# Reading a minibinder interface on a Streptomyces I36-family protein

## The target and its site

The target is a peptidase inhibitor family I36 protein from Streptomyces; the sequence below may be one domain of it.

Target sequence: MNRMRAGLLAGVTVGIALLATTPASGAPQADAAASLTKSEARQLEDRMAEQLRRHPGGKAVSRNSVSYDNGSVVVTLPLKDGAAKGPAGASGVPDCDRGSVCLYEHDNFNGLRVSFYRCEMHSLGSFTDKMTSWHNNQTGGVQAVMYDVDGNGRIYDYDRLVVGQNPNVGRALNDRANLIRPC

The binder is a 72-residue helical minibinder.

Starting design: EDEKIVLKDLLKMFKGEIDKKEAKEFLKKVKKMKLKEEERKLAEEILKKFIKTGNTFGLGELLFKLVKKFNE

Structures and binding changes alike were computed, not measured at the bench, so whether any of these designs really binds is unknown.

The site combines a nonpolar patch (target Y68, V73, V75, V114, L124), a second one around target M121, Y147, V149, I155 and L179, and a polar rim with target S123, D69, D129, D150 and R181. In the starting design, binder helix 4 covered both patches, helix 1 ran along target V149 to N152, and the loop before helix 4 met target P56, G57 and S123. This design was the first reference.

## Helix 1, helix 4 and the outer face

The first candidate was L11F + F64Q. Binder L11, on helix 1, packed against target V149 and D150, while F64, on helix 4, covered target M121, Y147 and I155. Predicted affinity annotation (L11F + F64Q): no clear departure from the reference. F11 was modelled against target V149, G153 and R154. Q64 kept only M121 but gained a hydrogen bond to target R181, which may have offset the lost nonpolar packing. The reference stayed as it was.

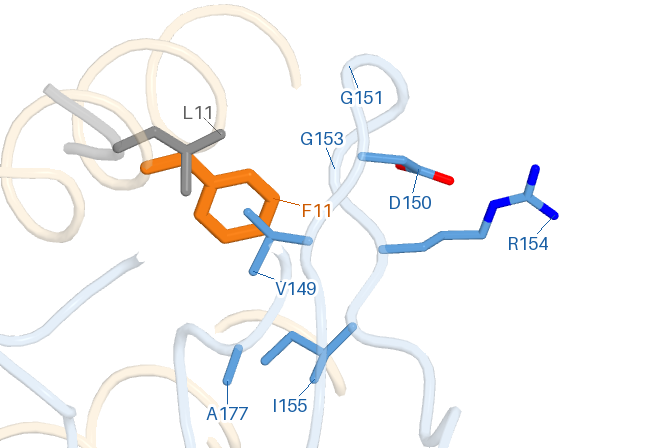
Close-up of L11F near target V149, D150, G153 and R154, with the old side chain gray, the new one orange and the target's residues blue. Throughout, dashed lines are the polar contacts of just the one model drawn; the text goes by what most predictions agree on, which may be fewer bonds.

The next candidate was K29E + K48E, on helices 2 and 3. Neither lysine had a steady contact with the target. The predicted affinity conferred by K29E + K48E roughly equalled that of the reference, which was kept. The glutamates had no steady contact either, and a charge reversal away from the interface would be expected to matter little.

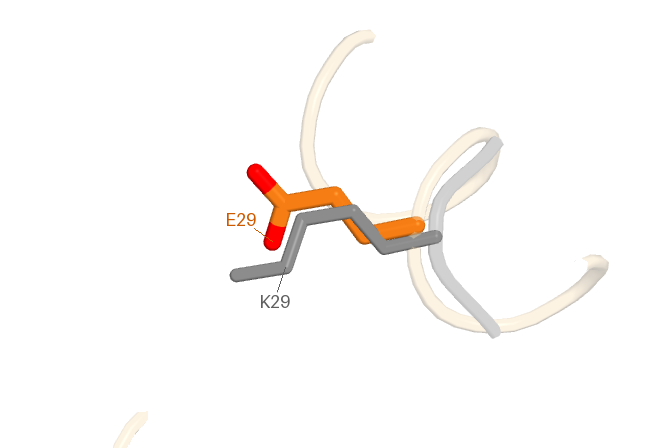
Close-up of K29E, with no target residue near enough to be drawn.

Then came L7I + G60H. Binder L7 packed against target G151 and N152, and G60, on helix 4, lay at the edge of target M121, H122, S123 and L179. The L7I + G60H variant was predicted to be a much weaker binder than the reference, which stood. The model gave no trustworthy placement for either new residue, so contacts cannot explain the drop. Histidine is far bulkier than glycine, so crowding at 60 is possible, but the pair was not separated.

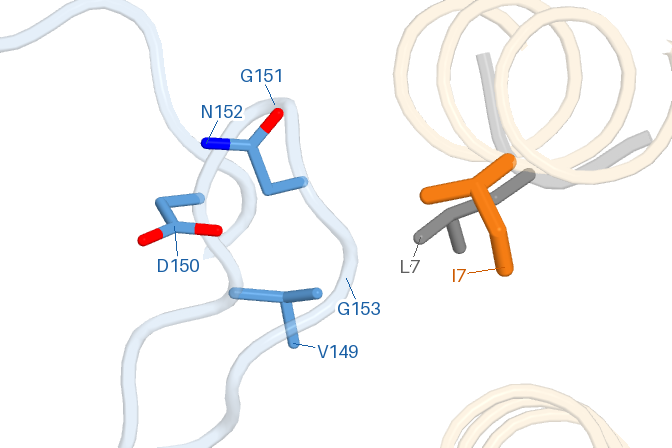
Close-up of L7I near target G151 and N152.

## Helix 4 at the Y68 patch

F57I + G60E followed. Binder F57 packed on target Y68, V73, L124 and F127 and shared a backbone hydrogen bond with target S123; G60 was the lightly placed glycine described above. Predicted affinity annotation (F57I + G60E): a large decline from the reference, which was retained. I57 touched only target Y68 and D69, and its backbone bond was gone. E60 packed on target M121, H122, S123 and L179 and bonded to the S123 backbone. Isoleucine is smaller than phenylalanine and may fill the patch poorly, though E60 could share the blame.

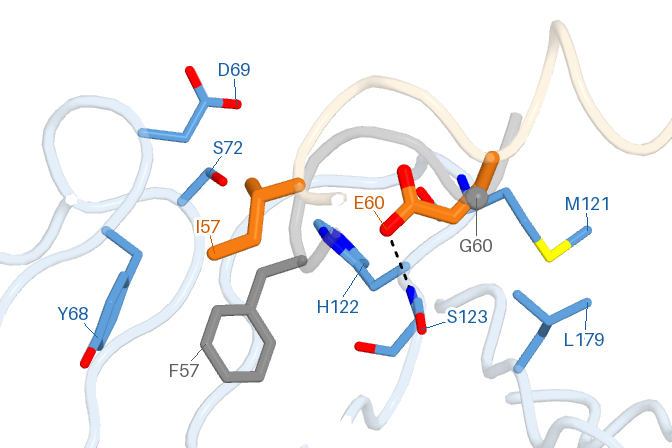
Close-up of F57I and G60E near target Y68, D69, M121, H122, S123 and L179.

F57I returned with a different partner in F57I + L63V. Binder F57 had the contacts just listed, and L63 only grazed target L179. The predicted affinity conferred by F57I + L63V trailed that of the reference, which did not change. I57 kept target Y68, V73 and the backbone bond to S123 but no longer packed on L124 or F127, while V63 still grazed L179. Lost nonpolar surface at 57 fits the result, but L63V may also have contributed.

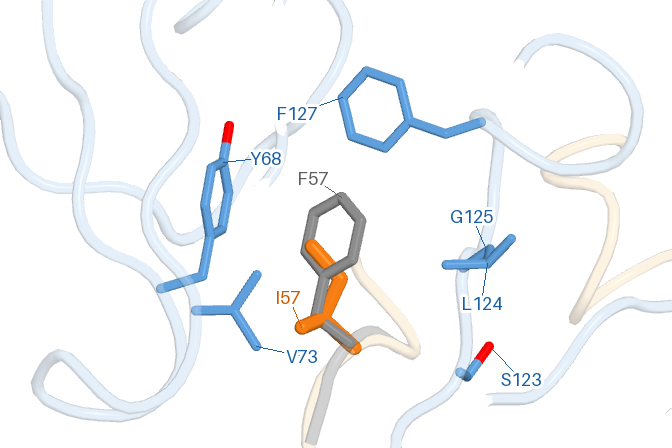
Close-up of F57I near target Y68, V73, S123, L124 and F127.

## The helix 1 rim and the loop before helix 4

K8R was tried alone. Binder K8, on helix 1, made only light contact with target G151. The K8R variant was predicted to be about the same as the reference in binding, so the starting design was kept. R8 packed on G151 and hydrogen-bonded to its backbone and to target N152. The backbone bond between binder F57 and target S123 was missing from this model, which may have offset those gains.

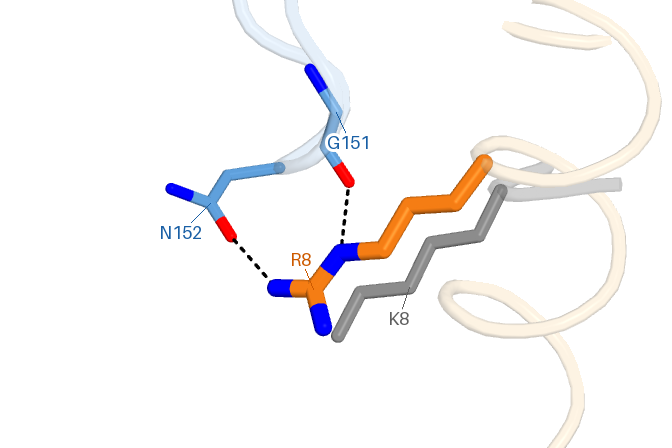
Close-up of K8R near target G151 and N152.

N55D, also alone, changed the loop before helix 4. The side chain of binder N55 hydrogen-bonded to the backbone of target P56. Predicted affinity annotation (N55D): an improvement over the reference. D55 packed on target Y68 and bonded to the backbone of target D69, while binder K15 moved its salt bridge from target D175 to D129. Aspartate's negative charge may make it a stronger hydrogen-bonding partner than asparagine here. N55D was carried forward as the new reference.

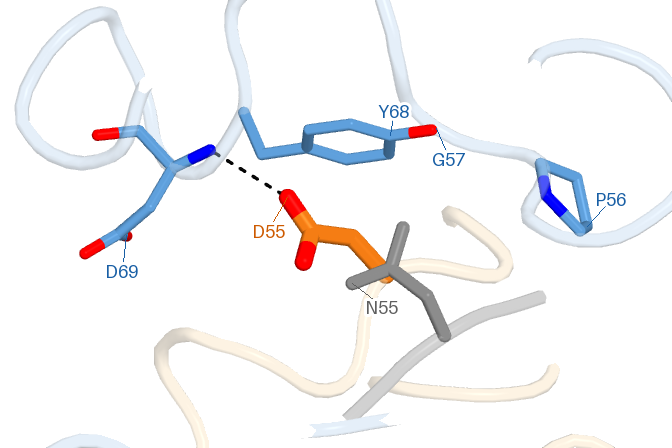
Close-up of N55D near target P56, Y68 and D69.

## Helix 4 at L179, and the loop again

The next candidate was L63V + F64M. Binder L63 grazed target L179, and in the new reference F64 packed on target M121, Y147, I155 and L179. The predicted affinity conferred by L63V + F64M trailed that of the reference by a wide margin, so N55D stayed in place. M64 held the same four neighbors, while V63 lost steady contact. These local contacts do not explain so large a drop, and the two substitutions cannot be told apart.

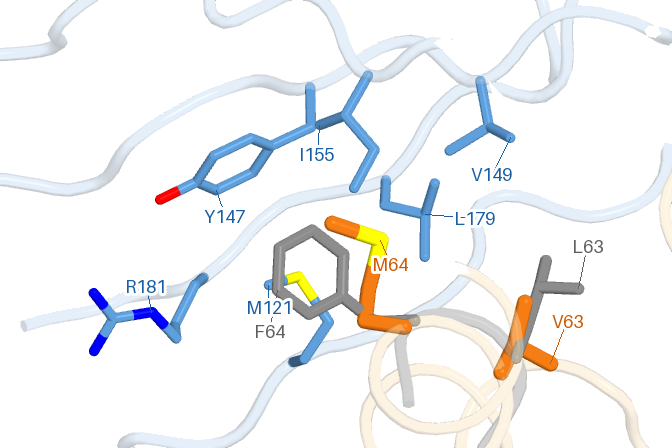
Close-up of L63V and F64M near target M121, Y147, I155 and L179.

G54V + T56Q returned to the loop. Binder G54 brushed target P56 and G57, and the backbone of T56 hydrogen-bonded to target S123. The G54V + T56Q variant was predicted to be a far weaker binder than the reference, which was unchanged. V54 packed on P56. Q56 kept the backbone bond, packed on target G125 and bonded to the S126 backbone. However, K15 lost its salt bridge with target D129, and binder D55 ended up close to target D69, where like charges may repel.

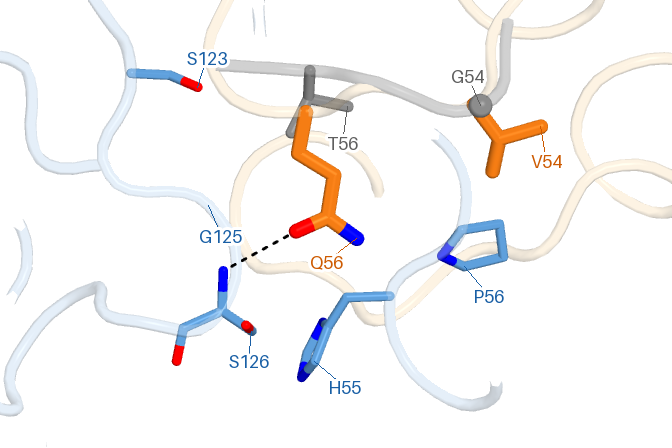
Close-up of G54V and T56Q near target P56, S123, G125 and S126.

## The far end of helix 4

V67A + F70M came next. Binder V67 packed on target V149, G153 and I155; F70 had no steady contact. Predicted affinity annotation (V67A + F70M): an improvement over the reference. A67 met the same three target residues, and M70 just reached N152 and G153. Since the salt bridge between binder E61 and target R181 was lost, the contacts do not readily explain the gain, and neither substitution can claim it. Both joined N55D in the new reference.

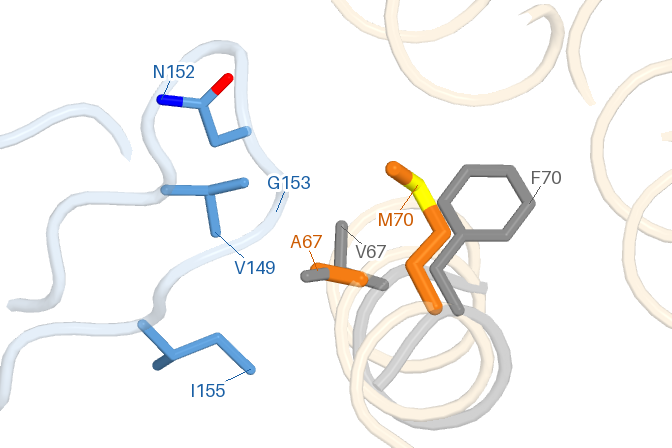
Close-up of V67A and F70M near target V149, N152, G153 and I155.

D55N + A67V reversed two earlier substitutions. Binder D55 packed on target Y68 and bonded to the D69 backbone, and A67 packed on target V149, G153 and I155. The predicted affinity conferred by D55N + A67V trailed that of the reference, which was kept. N55 went back to the P56 backbone, and V67 touched the same three residues as A67. Losing the aspartate's charge is a plausible cause, given the earlier result for N55D alone, but the share due to A67V is unknown.

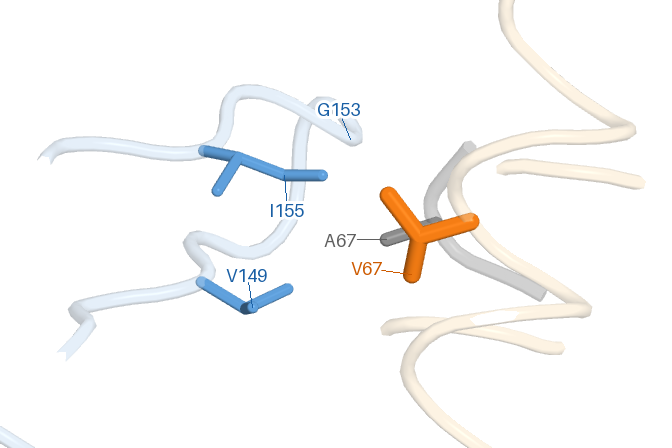
Close-up of A67V near target V149, G153 and I155.

## Around S123 and the loop

F14Q + T56Q put two glutamines near target S123. Binder F14, on helix 1, packed on S123, and the backbone of T56 hydrogen-bonded to it. The F14Q + T56Q variant was predicted to be about the same as the reference in binding, and the reference held. Q14 both packed on and hydrogen-bonded to S123; Q56 kept its backbone bond and added a side-chain bond to the S126 backbone. Polar side chains may suit this serine-bearing edge well enough to replace what was lost.

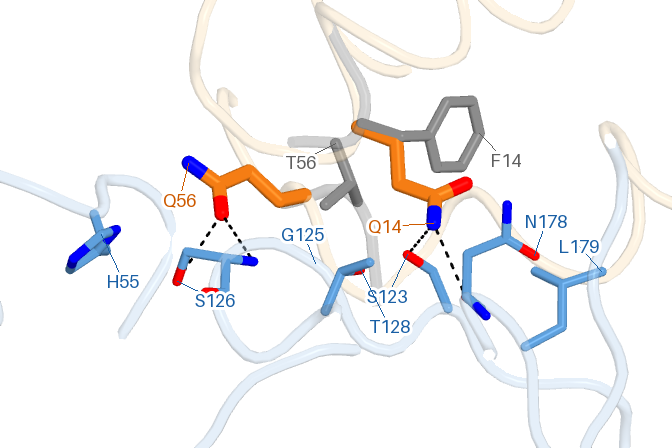
Close-up of F14Q and T56Q near target S123 and S126.

F57M was tested alone. Binder F57 packed on target Y68, V73, V75 and L124, with its backbone bonded to S123. Predicted affinity annotation (F57M): no clear departure from the reference, which remained. M57 kept that bond and the packing on Y68, V73 and L124, trading V75 for target F127. Methionine's long nonpolar side chain may cover enough of the patch without a ring.

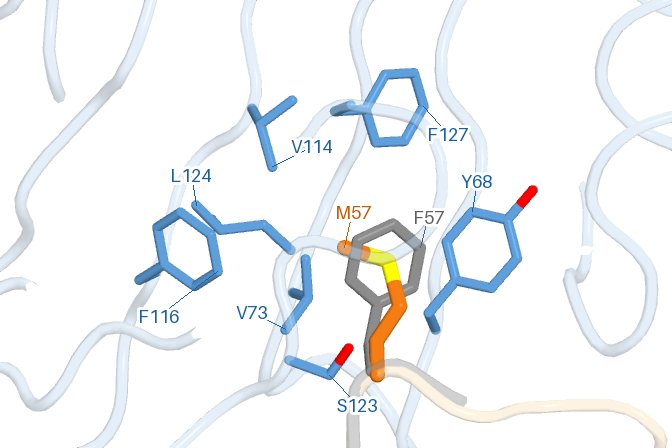
Close-up of F57M near target Y68, V73, S123, L124 and F127.

D55Y, another single substitution, replaced the aspartate that met target Y68 and the D69 backbone. The predicted affinity conferred by D55Y roughly equalled that of the reference, so D55 stayed. Y55 packed on target H55, G57, Y68 and D69 and hydrogen-bonded to D69. Its aromatic surface may have made up for the missing charge.

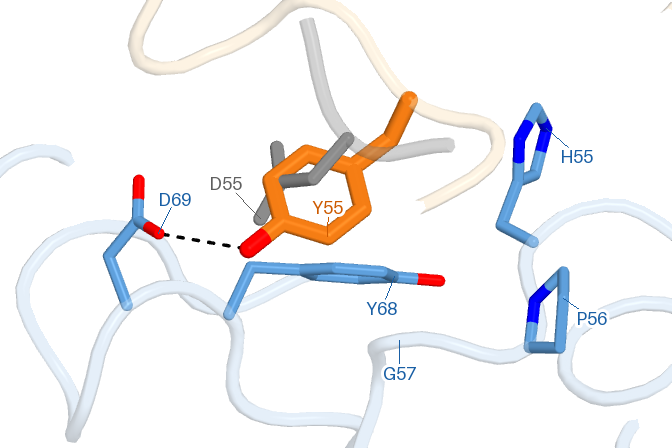
Close-up of D55Y near target H55, G57, Y68 and D69.

## Helix 4, then both ends of the site

F57L + L63Y changed helix 4 twice. Binder F57 had the patch contacts and S123 backbone bond given for F57M, and L63 grazed target L179. The F57L + L63Y variant was predicted to be a far weaker binder than the reference, which was retained. L57 still packed on target Y68, V73, L124 and F127 but lost the backbone bond. Y63 packed on target I155 and L179, while binder L7 and K8 both came away from G151. Tyrosine's extra bulk may have disturbed the fit, though F57L could be responsible too.

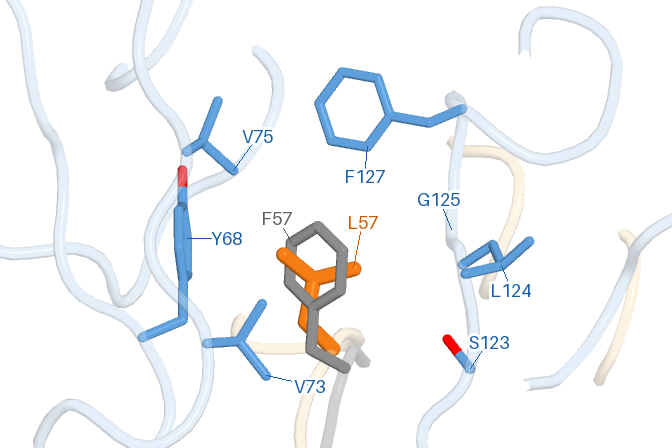
Close-up of F57L near target Y68, V73, S123, L124 and F127.

K8R + G58P paired the earlier arginine with a proline at the start of helix 4. Binder K8 packed on target G151, and G58 grazed target D69. Predicted affinity annotation (K8R + G58P): an improvement over the reference. R8 again bonded to the G151 backbone and to target N152, P58 packed on D69, and binder F57 added contacts with target H55 and V114. Arginine's extra hydrogen bonding may help, but K8R alone had made no clear difference in the starting design, and G58P was never isolated. Both were carried forward.

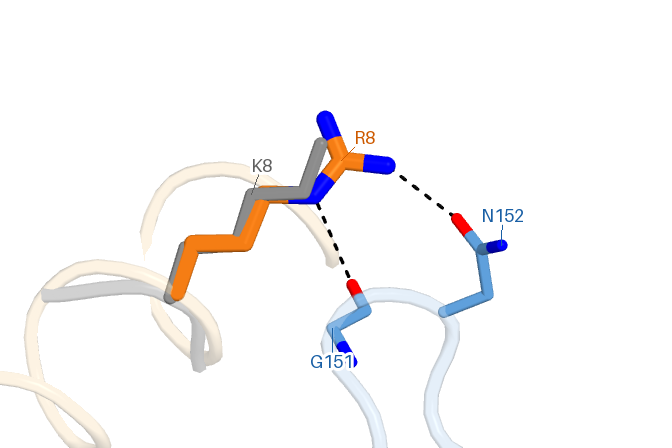
Close-up of K8R near target G151 and N152.

That candidate was the best overall. It combined K8R, N55D, G58P, V67A and F70M, and was predicted to bind far better than the starting design.

Best design: EDEKIVLRDLLKMFKGEIDKKEAKEFLKKVKKMKLKEEERKLAEEILKKFIKTGDTFPLGELLFKLAKKMNE

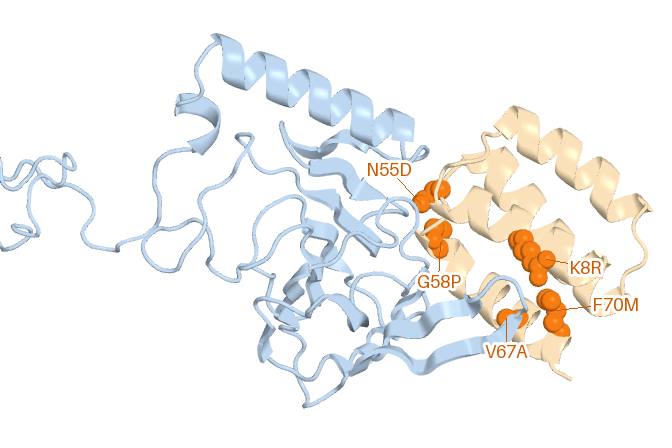
The whole complex, with the target pale blue, the binder pale orange and the side chains that differ from the starting design shown as orange spheres.

## What this target wants from a binder

The predictions favor a large nonpolar side chain at binder 57, set against target Y68, V73 and L124. Phenylalanine and methionine came out about level; isoleucine and leucine appeared only in weaker pairs, so they are best treated with caution.

At binder 55, aspartate was favored over asparagine, and tyrosine matched it. The position seems to want a side chain that can both pack on target Y68 and hydrogen-bond nearby.

On helix 1, arginine at 8 suits the G151 and N152 edge, although its benefit was seen only alongside G58P. Position 14 tolerated glutamine next to target S123, at least together with T56Q. K15 can pair with target D129, so a positive charge there is sensible.

Farther along helix 4, alanine at 67 is a reasonable choice against V149, G153 and I155, but its effect was never separated from that of its partners. Position 64 is unsettled: glutamine was tolerated in one pair, and methionine appeared in a much weaker one.

The predictions advise against filling G60, and urge caution with G54V and with changes to L63. Every test of these came in a pair, so they are warnings, not rules. Charge swaps at binder 29 and 48, away from the target, are expected to change little.